# Nanobody recognition of a cytoplasmic protein from Actinomycetes

The target was a cytoplasmic protein from Actinomycetes, or possibly one domain of it: MTREDVLETCAGLPATTDERPFGPETAVAKVVGRVFAITPLDGEVRVTLKVAPPHGEALVREHDWIVPGYHMNKRHWITVTVGPESDPRLVEDLIVNSYDLVVAGLPRHRRP

The starting nanobody, numbered sequentially rather than by an antibody scheme, was: ELQLVESGGGLVQAGGSLTVSCAASGFIIRVIYMGWSRQAPGKERELVAGIRSYGETEYADTVKGRFTISRDNAKNTLYLQMNSLKPEDTAMYYCARINTAGPGGPPEFGYWGQGTQVTVSG

Structure prediction before any mutation:
């Protein structure tokens, strides 16, 4: 799984935008104006995703390539390093889970 | 906007074959967990088959070995090939996004179309 695969998965979900609110080196994926994924565009392939706190705690405990989210609320966000140690199926599931959590927090009339 | 359009249903004799299809717009079906559900009169909707973004497939026990889910990513279209059809396969067939509420959660359905009727006589 490459950085491009991560970005394509984010962009393929309904009603998403790809933005650069923190400058050109970081891609921010939003759904209806709400962040669900943050992907650095250089260095290691990483994605910061929303998660339910008990789920995030278990993921961090179980996987060396998952840590509490950098620059985000560490209870609700994780940072996933994508590489030889990571499971691409789990990475894709976590991206979609983050999207779903953000959508669930939208007013019903705003949901895609 | 988001739309799923099922087609290809019809009347078929028991033991026959049929392919149903689902054209999607407003999102890319390759990147999410997609599937087919069905609902017979007086019964609850049930998951028949699913295909994950990475290509792994799942089937209900009642259709294993007879049904094959597939997709054409260039056409953004999902398919269900149904072989060895039985009268109990008679139902309205819907394509849907299969929601995952997180690892270990039960599947839920999101985004569904109007369905396509499959009727198996005999």
């Amino acid at each position: 799984m490459t950085r491009e695969d991560v970005l394509e998965t984010c962009a393929g979900l309904p009603a998403t935008t790809d933005e650069r609110p923190f400058g050109p080196e970081t891609a921010v994926a939003k759904v209806v104006g709400r962040v669900f994924a943050i992907t650095p565009l250089d260095g290691e392939v990483r994605v910061t995703l929303k998660v339910a706190p008990p789920h995030g705690e278990a993921l961090v405990r179980e996987h060396d390539w998952i840590v509490p989210g950098y620059h985000m609320n560490k209870r609700h966000w994780i940072t996933v390093t994508v590489g030889p140690e990571s499971d691409p199926r789990l990475v894709e599931d976590l991206i979609v889970n983050s999207y779903d959590l953000v959508v669930a927090g939208l007013p019903r009339h705003r949901r895609p | 906007e988001l739309q799923l359009v099922e087609s290809g249903g019809g009347l078929v004799q028991a033991g026959g074959s049929l392919t149903v299809s689902c054209a999607a717009s407003g999102f890319i079906i390759r990147v999410i967990y997609m599937g087919w559900s069905r609902q017979a009169p007086g019964k609850e909707r049930e998951l028949v088959a699913g295909i994950r973004s990475y290509g792994e497939t799942e089937y209900a026990d009642t259709v294993k070995g007879r049904f094959t889910i597939s997709r054409d990513n260039a056409k953004n279209t999902l398919y269900l090939q149904m072989n060895s059809l039985k009268p109990e396969d008679t139902a309205m067939y819907y394509c849907a996004r299969i929601n995952t509420a997180g690892p270990g959660g039960p599947p839920e359905f999101g985004y569904w179309g109007q369905g396509t009727q499959v009727t198996v006589s005999g």

All structures and binding effects described here were predicted by computation, not measured.

## T57I

The binder's T57, in CDR2, had no stable contact with the target. With isoleucine there, the design scored far above the starting nanobody, and the change was carried forward. I57 made no stable contact either, so the contacts did not explain the gain.

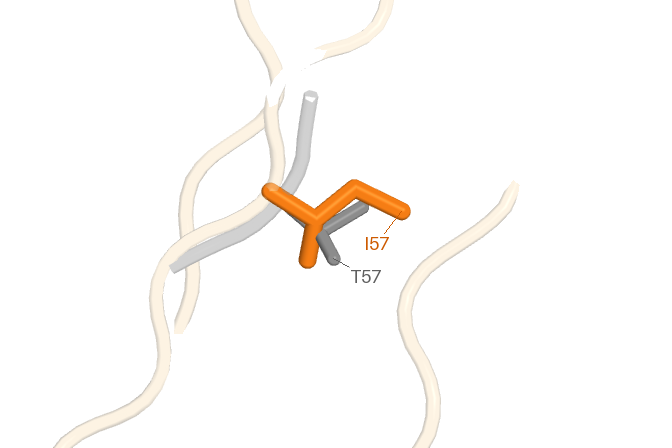
T57I, with the old binder laid onto the new pose, the old side chain gray and the new one orange; target residues, blue elsewhere, are too distant to appear. Only one of the repeated predictions is pictured each time, with dashes for its possible hydrogen bonds; the text goes by what most predictions agree on, which may be fewer bonds.

## Y54G

Y54, in CDR2, rested against the target's M1, P88 and R89. The glycine design scored far below the best design so far. G54 had no lasting contact, and the binder's V31 lost its backbone hydrogen bond to target T9. The ring had probably supplied packing that helped seat the nanobody.

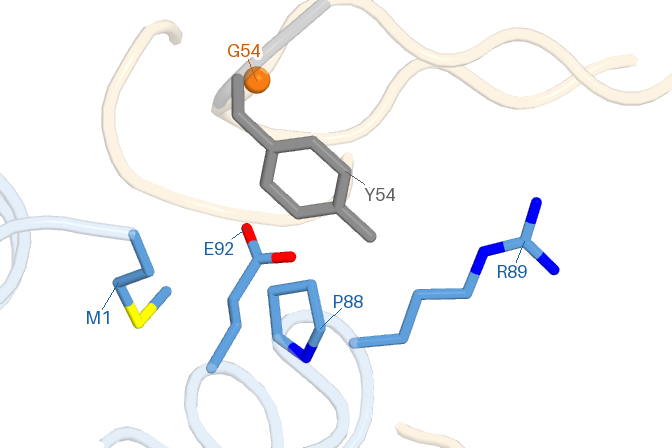
Y54G beside target M1, P88, R89 and E92.

## V31Q

In CDR1, V31 lay against target E8, T9 and G12, with a backbone hydrogen bond to T9. Glutamine was far inferior by the score. The complex could not be modelled reliably, though a compact, nonpolar side chain may suit this helical surface better than a flexible, polar one.

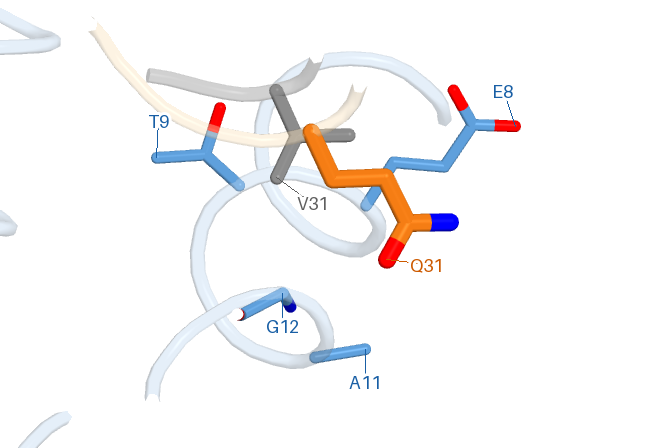
V31Q with target E8, T9, A11 and G12.

## Y54R

Arginine replaced the binder's Y54, whose ring touched target M1, P88 and R89. This design scored below the best so far. R54 touched target P88 and E92 instead. Binder R52 lost its hydrogen bond to target R89 and salt bridge to E92, and binder V31 its bond to target T9. Arginine apparently could not reproduce the ring's fit and disturbed its neighbors.

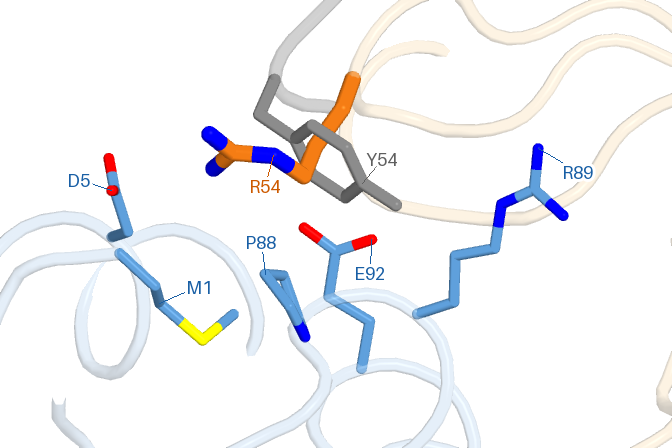
Y54R among target M1, D5, P88, R89 and E92.

## V31R

This change put arginine where the binder's V31 met target E8, T9 and G12. By the score, it was inferior to valine. R31 kept the backbone bond to T9 but packed only against E8 and G12. Binder I32 and N99 gained contacts with target G12 and V96, respectively, while binder Y111 lost target P14. Again, a long polar side chain seemed a poorer fit.

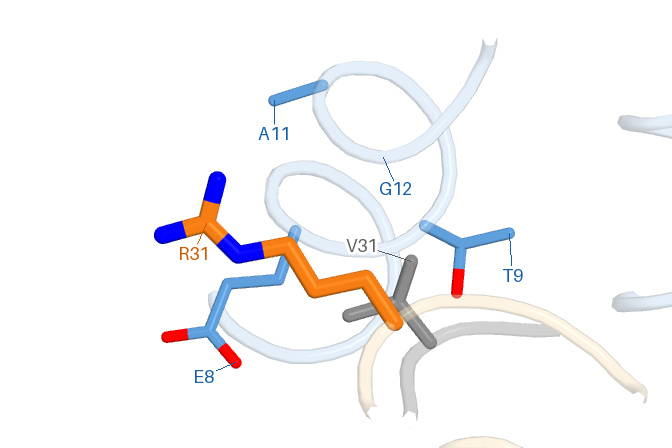
V31R alongside target E8, T9, A11 and G12.

## R52K

R52, in CDR2, formed salt bridges with target E92 and D93, leaned on R89 and hydrogen-bonded to its backbone. Lysine scored far below arginine. No dependable binding geometry emerged, suggesting that positive charge was not enough: arginine's broad guanidinium group can engage more partners at once.

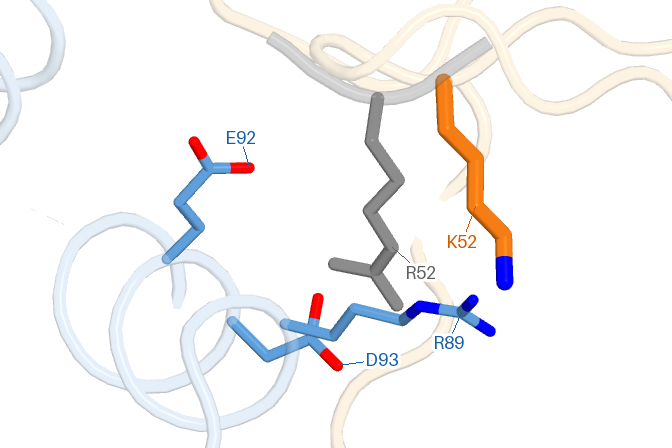
R52K with target R89, E92 and D93.

## G102L

G102, in CDR3, only grazed the target's H55. The leucine design proved far inferior by the score. L102 pressed against target H55 and N97, and binder T100 gained packing with target D93, but binder R97 lost contact with target V96. The added bulk, or the loss of glycine's backbone freedom, may have displaced the loop.

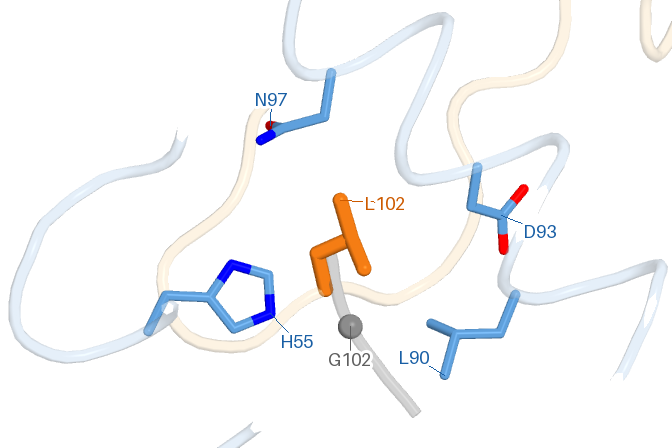
G102L near target H55, L90, D93 and N97.

## R97W

At the base of CDR3, R97 lay against target V96 and formed a salt bridge with target D100. With tryptophan, the design scored far below the best so far. Its placement was uncertain, but a bulky, neutral ring could not form the salt bridge, a likely cause.

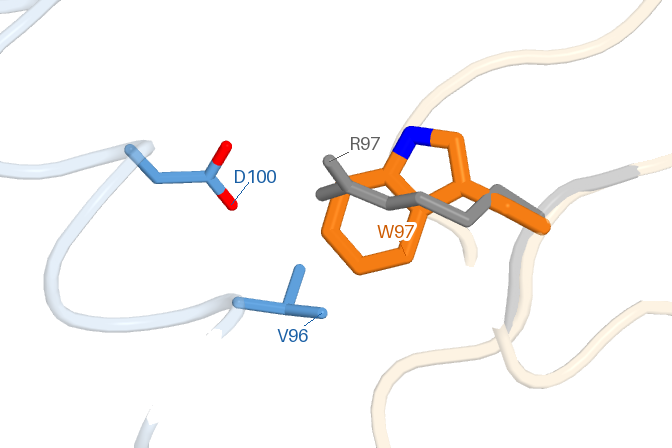
R97W laid onto the earlier design's pose, with target V96 and D100.

## P106A

P106, in CDR3, made no consistent contact with the target. The alanine design was superior by the score, and P106A joined T57I in the best design so far. A106 had no stable contact itself, but binder N99 now touched target D93 and hydrogen-bonded to its backbone. Removing proline's constraint may have let the loop settle against that helix.

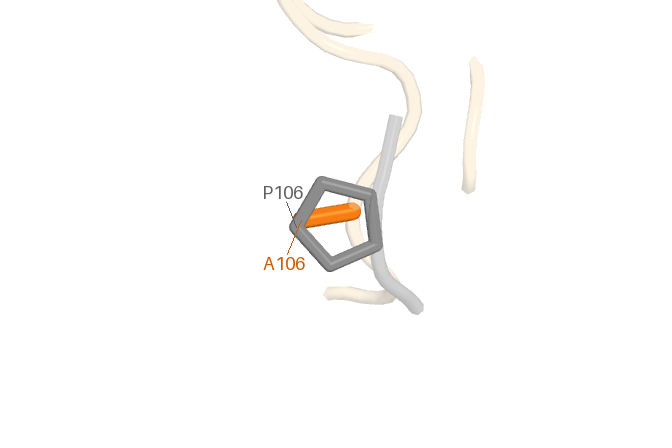
P106A, with no target residue near enough to be drawn.

## I28N

I28, in CDR1, nestled against target G12, and their backbones shared a hydrogen bond. Asparagine scored below isoleucine. The bond survived but the packing did not, suggesting that the nonpolar side chain had usefully covered the surface left open by glycine.

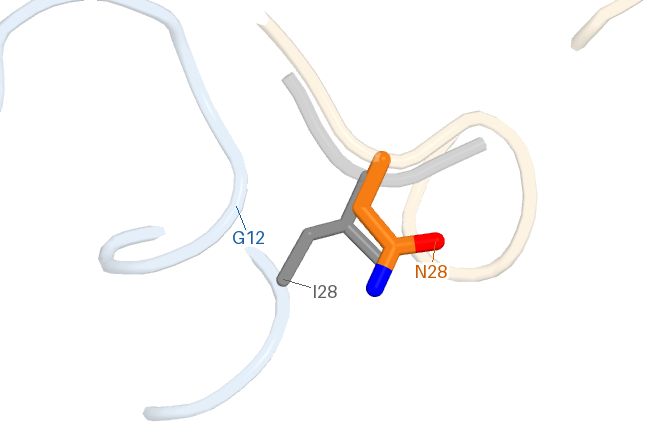
I28N beside target G12.

## A101E

The CDR3 residue A101 touched target D93 and L94 and made a backbone hydrogen bond to H55. Changing it to glutamate gave a design far inferior by the score. The model offered no trustworthy arrangement; glutamate plausibly crowded the site and brought a negative charge too near target D93.

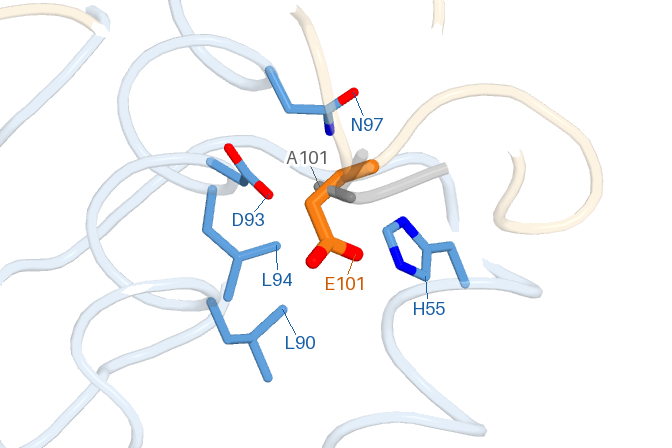
A101E laid onto the earlier design's pose, with target H55, L90, D93, L94 and N97.

## N99S

Since P106A, the binder's N99 in CDR3 had touched target D93 and bonded to its backbone. The serine design scored below the best so far. S99 held no stable contact, probably because it was too short to reach.

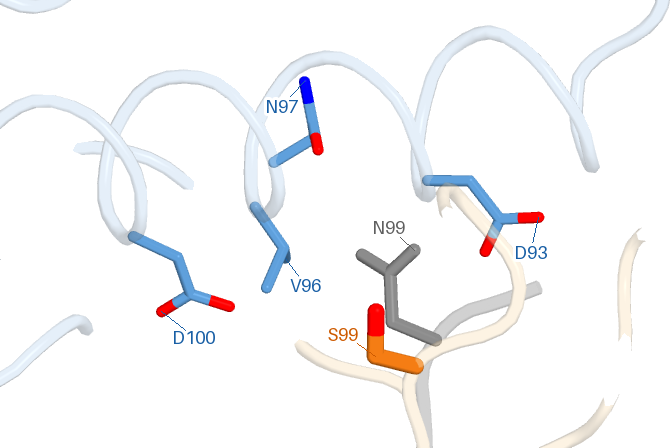
N99S with target D93, V96, N97 and D100.

## I28H

Histidine replaced the binder's I28, which met target G12 through packing and a backbone hydrogen bond. The result was inferior by the score. Like asparagine, histidine kept only the bond, consistent with a preference for an aliphatic side chain here.

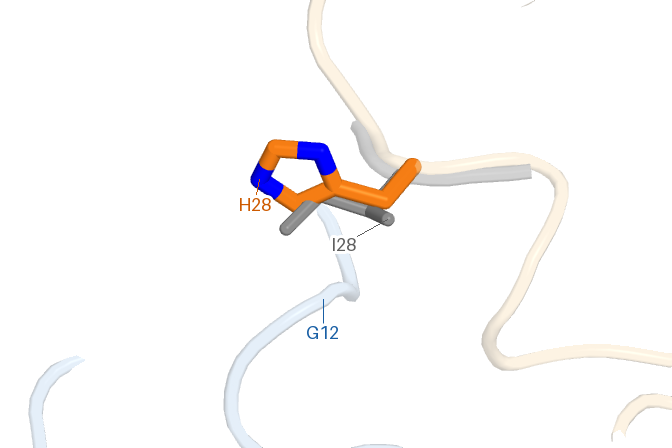
I28H next to target G12.

## R52H

The binder's R52 bridged target E92 and D93, bonded to the R89 backbone and packed against R89 and E92. With histidine, the design scored far below the best so far. H52 retained only the packing with R89, and binder S53 and Y54 lost hydrogen bonds to target E92 and R89, respectively. The shorter, mostly neutral residue apparently loosened the surrounding CDR2 network.

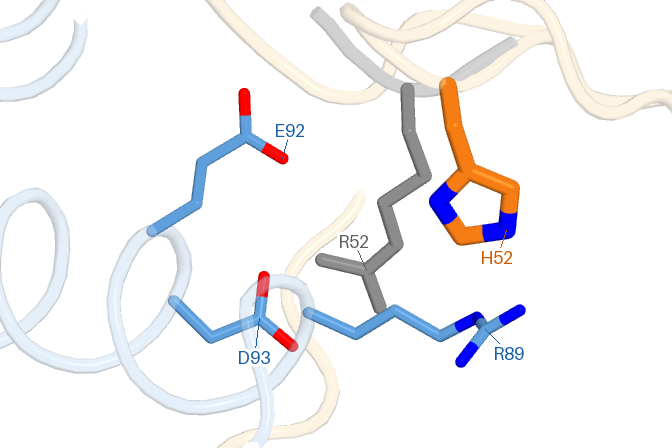
R52H near target R89, E92 and D93.

## R52E

This change reversed the charge of the binder's R52, the partner of target R89, E92 and D93. Glutamate was far inferior by the score. No reliable complex was predicted, and repulsion from the two acidic target residues probably compounded the loss of arginine's bonds.

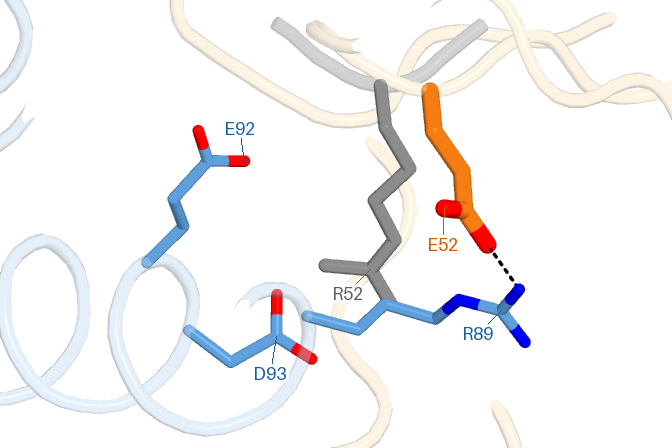
R52E alongside target R89, E92 and D93.

## T100I

T100, in CDR3, made both a backbone and a side-chain hydrogen bond to target D93. The isoleucine design scored about level with the best so far and was not kept. I100 preserved the backbone bond alone, so the hydroxyl appeared dispensable.

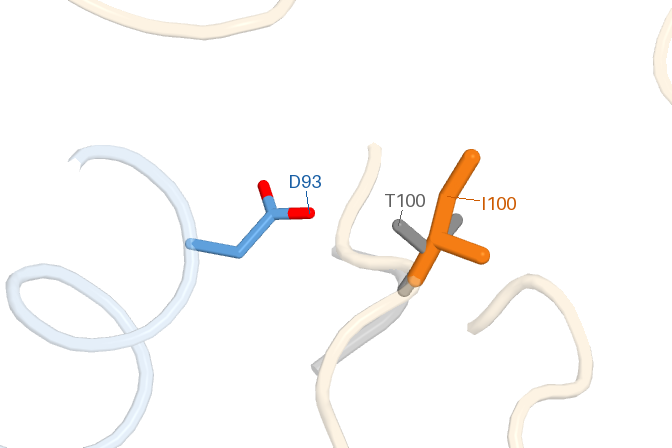
T100I beside target D93.

## R97H

Histidine took the place of the binder's R97, which touched target V96 and paired with D100. This design scored far below the best so far. H97 only brushed those residues, and binder N99 lost its packing with target D93. As with tryptophan, the loss of arginine's flexible reach and charge was the likely reason.

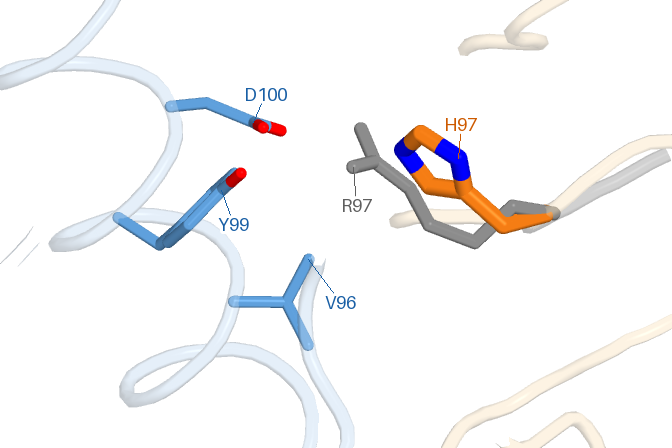
R97H with target V96, Y99 and D100.

## The resulting design and the target's preferences

The best design overall carried T57I and P106A and scored far above the starting nanobody, with an interface predicted at moderate confidence.

Its sequence was: ELQLVESGGGLVQAGGSLTVSCAASGFIIRVIYMGWSRQAPGKERELVAGIRSYGEIEYADTVKGRFTISRDNAKNTLYLQMNSLKPEDTAMYYCARINTAGPGGAPEFGYWGQGTQVTVSG

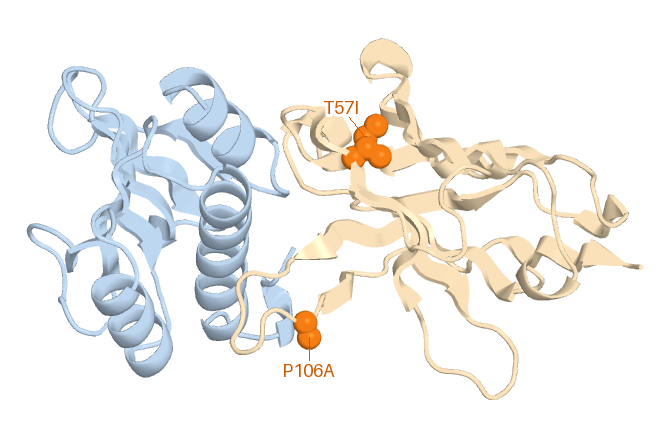
The final complex, with the target pale blue, the binder pale orange and the side chains changed by T57I and P106A as orange spheres.

The predictions favored two binder arginines facing the target's acidic helical surface: R52 against E92 and D93, and R97 against V96 and D100. Every replacement tried at either position scored far lower, even lysine at 52.

Around them, the predictions favored an aromatic Y54 against target M1, P88 and R89, and aliphatic I28 and V31 against the target helix spanning E8 to G12. In CDR3 they favored small residues at 101 and 102 and an asparagine at 99 that could reach target D93, while binder position 100 tolerated isoleucine.

The changes to avoid, by these predictions, were removing either arginine, trading the packing residues for polar ones or glycine, and adding bulk or negative charge near target H55 and D93. Both favored changes, T57I and P106A, left the contacting residues intact and altered loop positions with no stable target contact of their own.